# Mutating a minibinder against PmrI

The target was the polymyxin resistance protein PmrI, from Gammaproteobacteria.

Target sequence: MFRIINKKDRSFYTKSLVLHASDLPEGRGWSPHIWQIVEGFNEITLTLLEAEDKVDSGDIWKKIRLKIPNHALWDEINHNLFRKEIELIDFAVRNFDSIVPTPQNTDIEPTYYPKRTPLDSKLDISKSIESQFNKIRVCDPNRFPAYLEIHGKKFKLTLEKVGDE

Starting binder sequence: GVSIRLRKEDGKPVAYIYVEGDATERQLRRALDEAFDFAERNGANKIALKIVRNKKKNVLNVTIVLSRD

Predicted structure:
Amino acid sequence: MFRIINKKDRSFYTKSLVLHASDLPEGRGWSPHIWQIVEGFNEITLTLLEAEDKVDSGDIWKKIRLKIPNHALWDEINHNLFRKEIELIDFAVRNFDSIVPTPQNTDIEPTYYPKRTPLDSKLDISKSIESQFNKIRVCDPNRFPAYLEIHGKKFKLTLEKVGDE
Amino acid sequence: GVSIRLRKEDGKPVAYIYVEGDATERQLRRALDEAFDFAERNGANKIALKIVRNKKKNVLNVTIVLSRD
């Protein structure tokens, strides 16, 4: 005589989520916070959304904003971004059972950022440092350094703040 | 508890952080600090979450995945 075990009492409810640093549906694709800072943004939206087969197209759980100081370097930017991402992870856990996701706004045409390449970190030696500051400050000197070519040679450019925050 | 697994997928480093429903806030904070260090060392810029409600035990299990584009 079989003992009946109700295995449906172990049922799982699963959600797969991603964190994306743009005001979706704008800024789908790669490295959105980097592209936005280079374009002159001083505030970045972080979006918590459902993972879907279409990249960055899932329903939205929450958006929060992060101000980027105009003097912040790549490591400060990444540190502050990660702190905000932790806030969204906490939100997801606290609200898992009660969330009502919102579809992305279909009245807004999606935009896309391409994958960055080393060429995107190349400086124009004929332009001022000030005009290229956003491009320089987002570059991780150990992974994709800002660089320039002059007199037939390639040179890395690294910024360090001489701090007094 | 909390556990961290480091792997390579398609030649790229990936960190998996498993947070079980009995994890303390201190355990979670320490795991997130290690995740931050991993992200800085490896340039991880993608964060995915998988959250599973286990109704029988009334707990949430969270997997955090850190990877590069």
């Amino acid at each position: 005589m079989f003992r009946i075990i109700n295995k449906k009492d172990r049922s799982f409810y699963t959600k797969s989520l991603v964190l994306h640093a743009s005001d979706l549906p704008e800024g789908r694709g790669w490295s959105p916070h980097i592209w936005q800072i280079v374009e002159g943004f001083n505030e970045i939206t972080l979006t918590l959304l459902e993972a879907e087969d279409k990249v960055d197209s899932g329903d939205i759980w929450k958006k929060i904003r992060l101000k980027i100081p105009n003097h912040a370097l790549w490591d400060e930017i990444n540190h502050n971004l990660f702190r905000k991402e932790i806030e969204l992870i906490d939100f997801a856990v606290r609200n898992f059972d009660s969330i009502v996701p919102t579809p992305q706004n279909t009245d807004i045409e999606p935009t896309y950022y391409p994958k960055r390449t080393p060429l995107d970190s190349k400086l124009d030696i004929s332009k001022s440092i000030e005009s290229q500051f956003n491009k320089i400050r987002v570059c991780d000197p150990n992974r994709f350094p800002a660089y320039l070519e002059i007199h037939g040679k390639k040179f890395k450019l690294t910024l360090e703040k001489v701090g007094d925050e | 508890g909390v556990s961290i697994r480091l792997r390579k997928e398609d030649g790229k480093p990936v960190a998996y952080i498993y947070v079980e429903g009995d994890a303390t806030e201190r355990q979670l904070r320490r795991a997130l600090d290690e995740a931050f260090d991993f992200a800085e060392r490896n340039g991880a810029n993608k964060i995915a979450l998988k959250i599973v409600r286990n109704k029988k035990k009334n707990v949430l299990n969270v997997t955090i995945v850190l990877s590069r584009d």

Nothing was measured in a lab: all structures and outcomes here were computed predictions.

## Round 1: G43->Y and V52->K

The binder's loop residue G43 grazed target R143, while V52, on its third strand, rested against target T14. After both mutations, the binder was predicted to hold the target more tightly than the starting design did, and it became the baseline.

Y43 now lay against target R143, K52 met target F12, and binder L28 gained contact with target D90 and V93. The added packing may have helped, though neither mutation was tested alone.

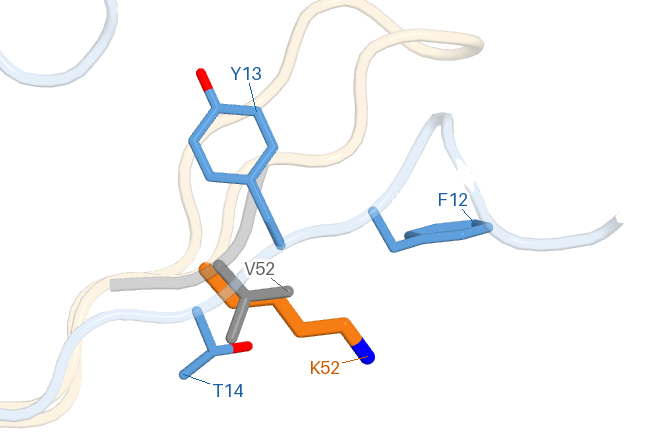
V52->K near target F12, Y13 and T14, with the old side chain gray, the new one orange and target residues blue. Dashes in these pictures mark polar contacts in a single prediction; the text follows the consensus of the predictions, so the two can differ.

## Round 2: E25->R and I47->T

On the binder's first helix, E25 formed a salt bridge with target R94 but sat near the similarly charged D90. Third-strand I47 touched target L19 and E85. The variant was a better predicted binder and became the baseline.

R25 bridged to target D90, despite lying near R94. T47 kept the backbone pairing with target L19 and added a hydrogen bond to E85. Both plausibly suited their acidic neighbors better.

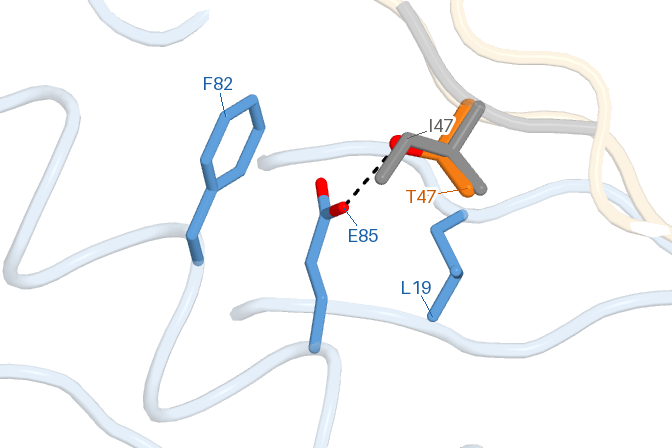
I47->T beside target L19, F82 and E85.

## Round 3: R53->V and R68->W

Third-strand R53 paired with the backbone of target Y13, touched F96 and bridged to D97. Loop residue R68 lay against target R143. Together, the mutations had essentially no effect on predicted binding, so the baseline stayed.

V53 kept the backbone pairing and contact with target F96 but lost the salt bridge, while W68 left target R143. Either that bridge was dispensable, or relief from charge repulsion offset its loss.

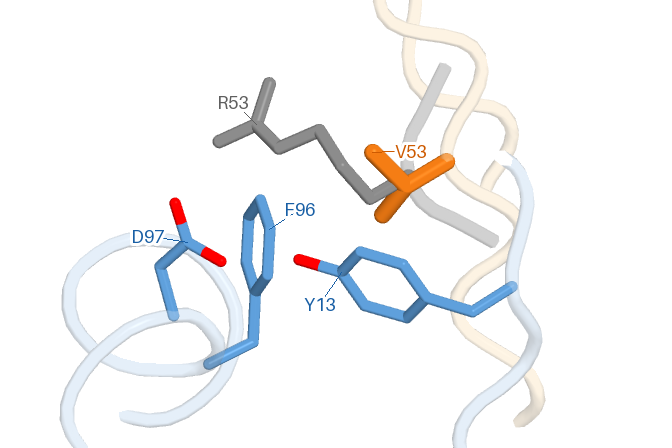
R53->V beside target Y13, F96 and D97.

## Round 4: R25->T, Y43->M and T47->V

In the baseline, R25 bridged to target D90, Y43 now rested on target W74, and T47 hydrogen-bonded to target E85. As far as predicted binding went, this set was detrimental, and it was dropped.

M43 still touched target W74, but T25 had no stable partner, and V47 exchanged its side-chain hydrogen bond for wider packing. Losing the polar interactions with the target's acids probably outweighed that packing.

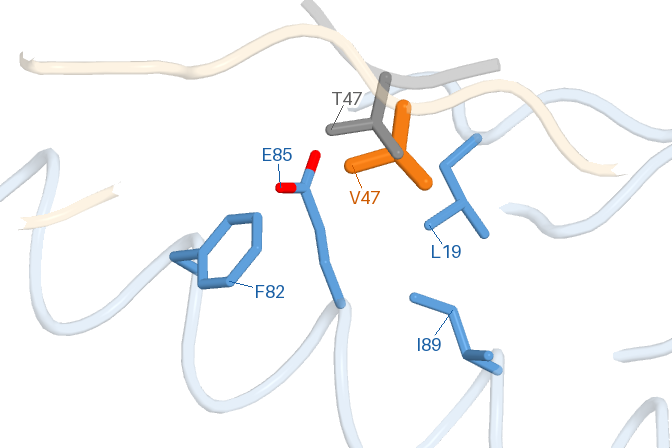
T47->V among target L19, F82, E85 and I89.

## Round 5: E40->I and K55->E

Helix residue E40 hydrogen-bonded to target H79 and touched F82. Loop residue K55 met target R10 and the backbone of S11. Introduced into this binder, the pair was a predicted setback and was discarded.

I40 retained the packing but could not make the hydrogen bond, and E55 only brushed target Y13. Either loss could have been responsible.

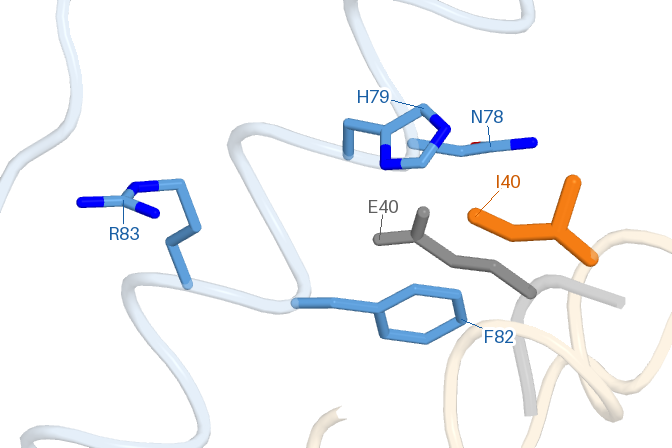
E40->I near target N78, H79, F82 and R83.

## Round 6: R25->W and K52->I

Binder R25 lay against target D90 and R94, and binder K52 against target F12. After these mutations, the modelled binder held on more loosely than the baseline, which was retained.

W25 touched the same residues without a salt bridge, and I52 moved to target T14. As in round 4, removing the positive charge at position 25 was a plausible cost.

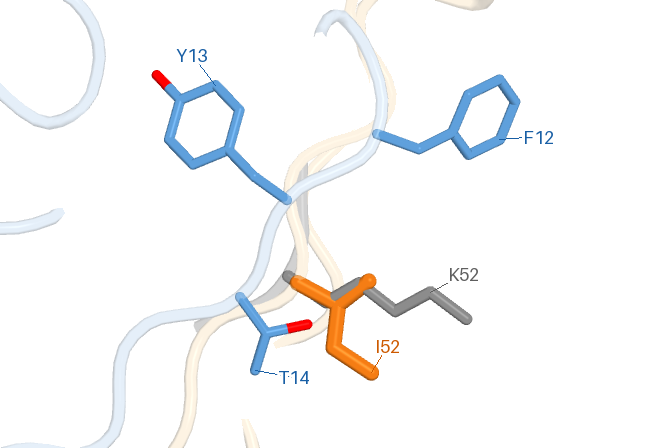
K52->I beside target F12, Y13 and T14.

## Round 7: F36->L and R53->H

From the binder's helix, F36 nestled among target F82, E85, I86 and I89, while R53 engaged target Y13, F96 and D97. The variant was predicted to be a far worse binder and was set aside.

L36 reached only target F82, and H53 kept only target F96, losing the backbone pairing too. A less well filled hydrophobic patch and a loosened strand end may both have contributed.

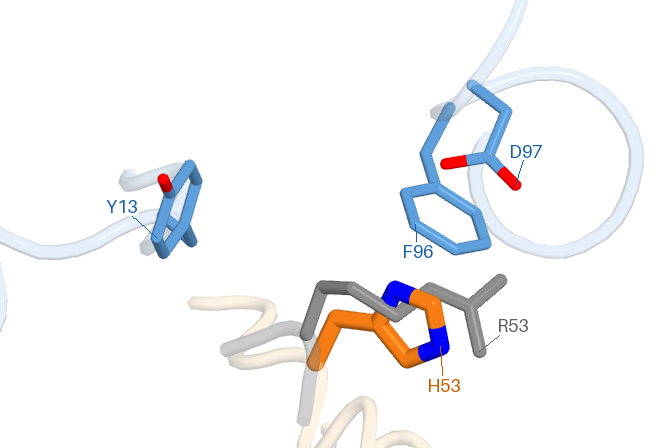
R53->H beside target Y13, F96 and D97.

## Round 8: D33->E, L49->F and I51->L

Helix residue D33 skimmed target R83 and I86. On the third strand, L49 touched target L17 and I89, and I51 touched target A92 and F96. The mutations left predicted binding about unchanged and were not kept.

E33 remained peripheral, F49 additionally reached target L19, L48 and A92, and L51 added target L17. Both strand positions kept their backbone pairing and seemed to tolerate other hydrophobic shapes, although more contact brought no evident gain.

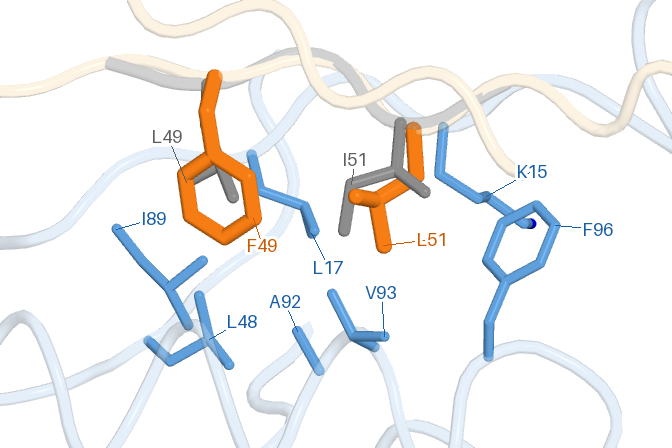
L49->F and I51->L among target L17, L48, I89, A92 and F96.

## Round 9: L28->Y and R53->Q

Helix residue L28 sat against target D90 and V93, and R53 bridged to target D97. For predicted binding, this pair was strongly detrimental, and the baseline stood.

Y28 kept only target V93. Q53 lost the bridge but preserved the backbone pairing. Because round 3 had tolerated losing that bridge, a poor fit of the bulky tyrosine was a reasonable, though unproven, explanation.

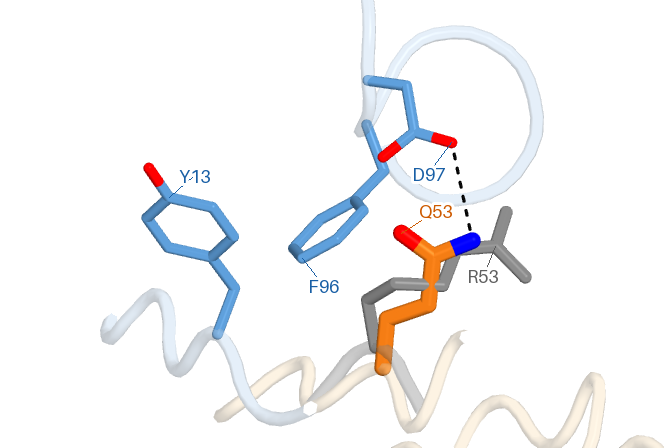
R53->Q beside target Y13, F96 and D97.

## Round 10: R25->K, A48->S and K52->E

R25 bridged to target D90, third-strand A48 lightly touched target L17 and V18, and K52 leaned on target F12. In this binder, the trio was a neutral change for predicted binding and was not adopted.

S48 and E52 kept their predecessors' contacts, so position 52 appeared to accept either charge. K25 lost the salt bridge, suggesting that a positive charge there mattered more than that particular pairing.

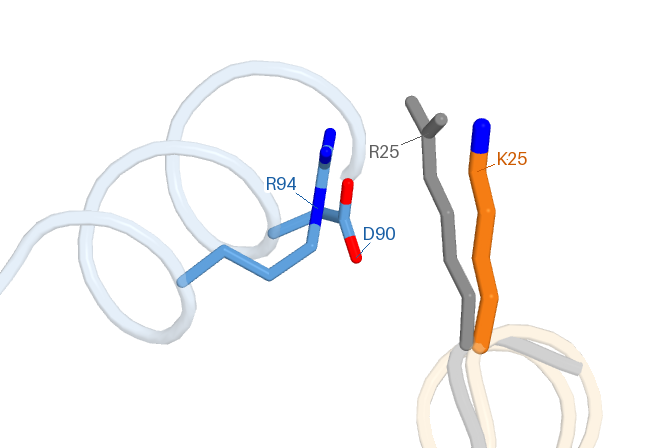
R25->K near target D90 and R94.

## Round 11: L28->E, L32->M and I51->Y

Helix residues L28 and L32 together covered target I86, I89, D90 and V93, while I51 met target A92 and F96. After the mutations, the binder was expected to hold on far more loosely, and the baseline remained.

The binder adopted a different pose, in which none of the new residues made lasting target contact. A charge near target D90 and a large ring on the strand may have disrupted the hydrophobic center of the interface.

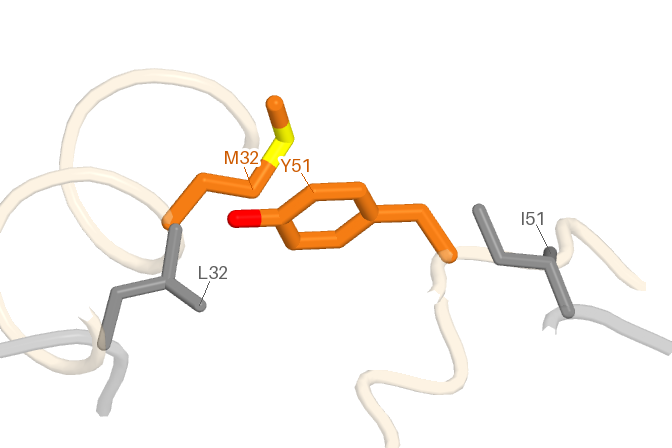
I51->Y and L32->M, with the old binder laid onto the new pose and no target residue close enough to draw.

## Round 12: Y43->G, K52->F and L66->F

Y43 rested on target W74 and K52 on target F12, while L66, on the fourth strand, had no consistent target contact. This variant was a better predicted binder and became the baseline.

G43 made no stable contact, F52 grazed target F12, Y13 and T14, and F66 just reached target F82. These contacts did not explain the gain. It may have been indirect, since binder V19 now met target V93 and binder D37 bridged to target R83.

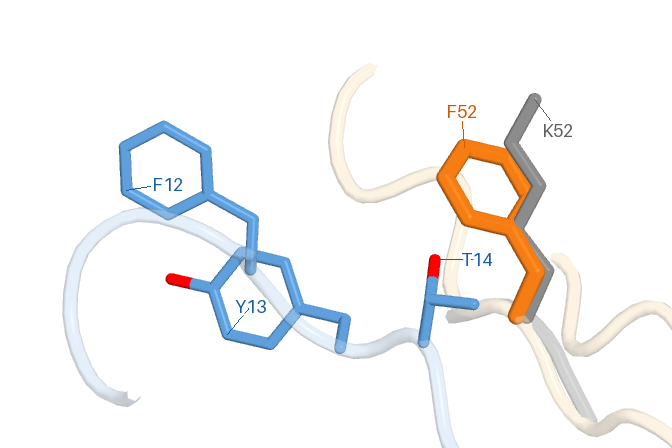
K52->F beside target F12, Y13 and T14.

## Round 13: F36->I and A39->W

F36 occupied the patch formed by target F82, E85, I86 and I89, and A39, one helical turn along, brushed target F82. The mutations greatly weakened predicted binding and were dropped.

The binder sat differently, with I36 off the target and W39 against target I86 and I89. An aromatic ring at position 39 apparently could not substitute for one at 36.

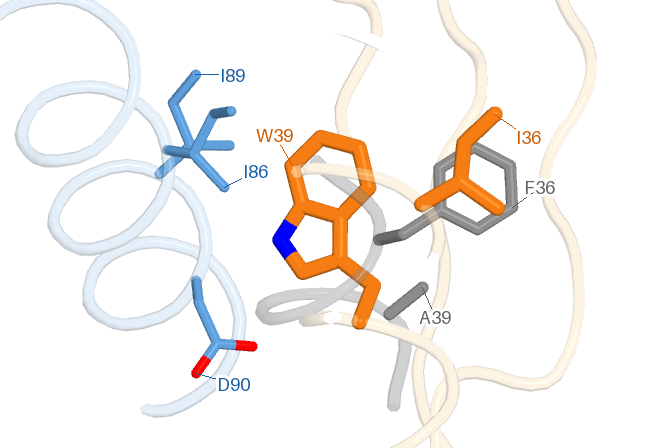
F36->I and A39->W near target I86, I89 and D90, with the old binder laid onto the new pose.

## Round 14: I51->V and F52->K

I51 touched target A92 and F96, while F52 only skimmed target F12, Y13 and T14. As far as computed binding went, the pair was neutral, leaving the baseline in place.

V51 lost target A92 but kept F96 and the backbone pairing with K15. K52 returned to target F12. This suggested that F52 had not been essential to the gain in round 12.

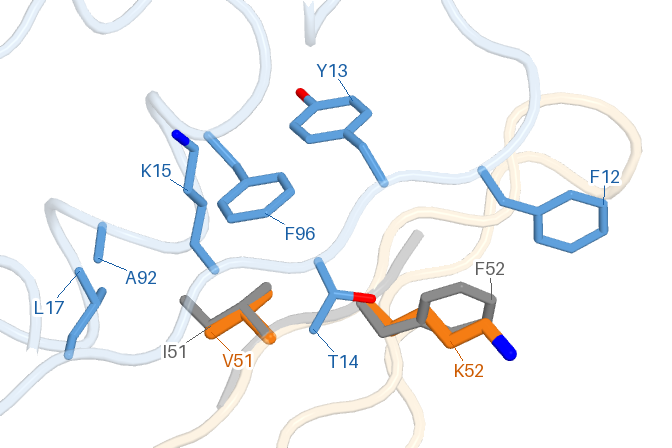
I51->V and F52->K near target F12, K15, A92 and F96.

## Round 15: A44->D, R53->K and F66->L

Loop residue A44 made a backbone hydrogen bond to target N78, R53 bridged to target D97, and F66 grazed target F82. Introduced together, the mutations were a large predicted setback and were rejected.

The pose shifted, D44 lost the bond to target N78, and L66 only brushed target I89. K53 preserved the arginine's contacts, so the cause more plausibly lay at position 44 or 66, though neither was isolated.

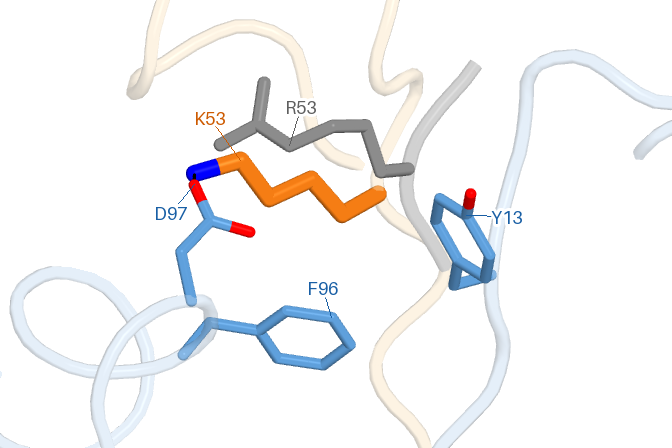
R53->K beside target Y13, F96 and D97.

## Round 16: L60->N and I64->P

On the fourth strand, L60 pressed against target V93 and F96, and I64 lightly touched target I89. After these mutations, the predicted hold was far looser than that of the baseline, which was kept.

Neither new residue held a target contact, and the binder shifted. Asparagine removed a hydrophobic surface, while proline, lacking a backbone amide hydrogen, may have distorted the sheet.

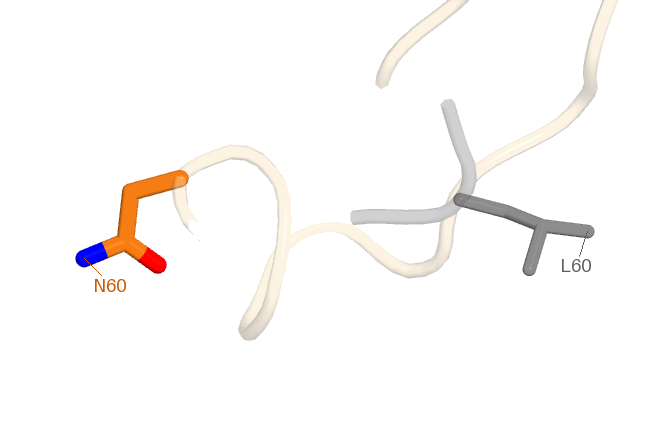
L60->N, with the old binder laid onto the new pose and no target residue near enough to draw.

## Round 17: R25->E and T47->R

R25 bridged to target D90, while T47 bonded to target E85 and the backbone of L19. The variant was a far worse predicted binder and was discarded.

E25 put a negative charge beside target D90. R47 gained a salt bridge with target E85 but lost the backbone pairing, and binder D33 and D37 lost their bridges to target R83. The new bridge probably could not repay these costs.

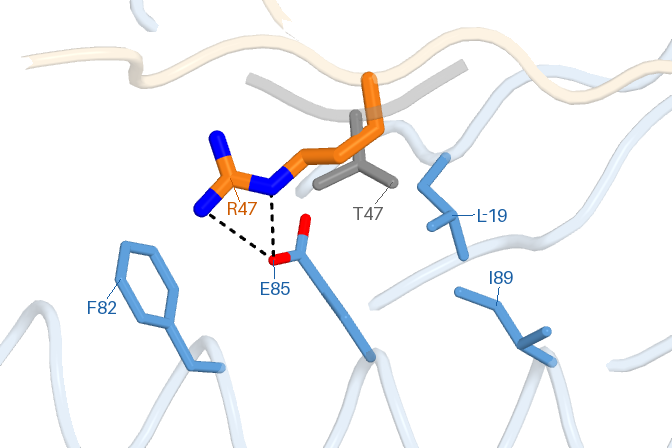
T47->R among target L19, F82, E85 and I89.

## Round 18: L28->A and A39->N

On the helix, L28 contacted target D90 and V93, and A39 just reached target F82. The mutations weakened predicted binding and were not carried forward.

N39 hydrogen-bonded to target N78 and lay against F82, but A28 lost touch with the target. The pose shifted, and binder R25 lost its salt bridge. Leucine may have been steadying that end of the helix.

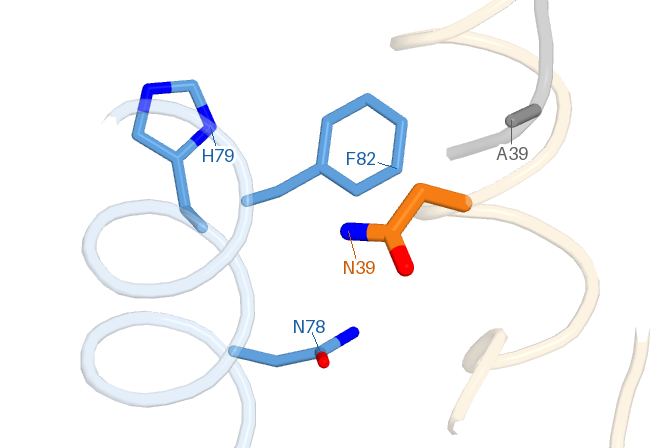
A39->N near target N78, H79 and F82.

## The resulting design and what PmrI favors

The best design came from round 12 and was predicted to bind far better than the start, with a confidently modelled interface. Its net mutations were E25->R, I47->T, V52->F and L66->F.

Final binder sequence: GVSIRLRKEDGKPVAYIYVEGDATRRQLRRALDEAFDFAERNGANKTALKIFRNKKKNVLNVTIVFSRD

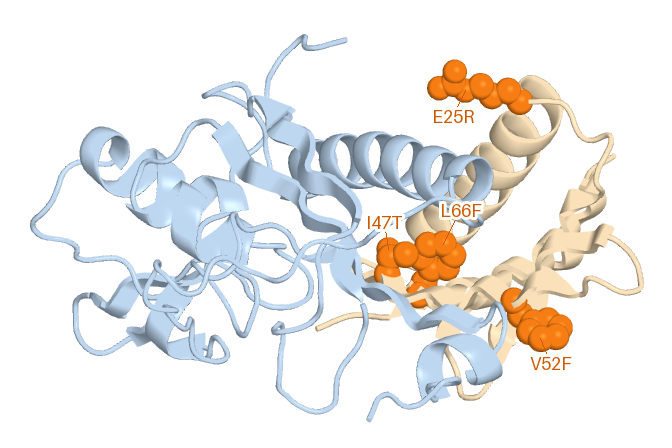
The final complex, with the target pale blue, the binder pale orange and side chains that differ from the start as orange spheres.

The predictions favored a binder strand whose backbone paired, at positions 47, 49, 51 and 53, with target L19, L17, K15 and Y13. Beside it, binder L28, L32, F36, L49, I51 and L60 covered the target's hydrophobic surface from F82 to F96. Phenylalanine was tolerated at 49, and leucine or valine at 51.

Around that center, they favored a positive residue at binder position 25 near target D90, a small hydrogen-bonding residue at 47 near target E85, and acids at 33, 37 and 40 facing target R83. Binder position 52 accepted varied side chains, and phenylalanine at 66 may have helped indirectly.

Since mutations always came in groups, these preferences remained inferences. The predictions argued against replacing binder L28 or F36, putting tyrosine at 51, making 60 polar, placing proline in the fourth strand, or giving up backbone pairing for a new side-chain contact.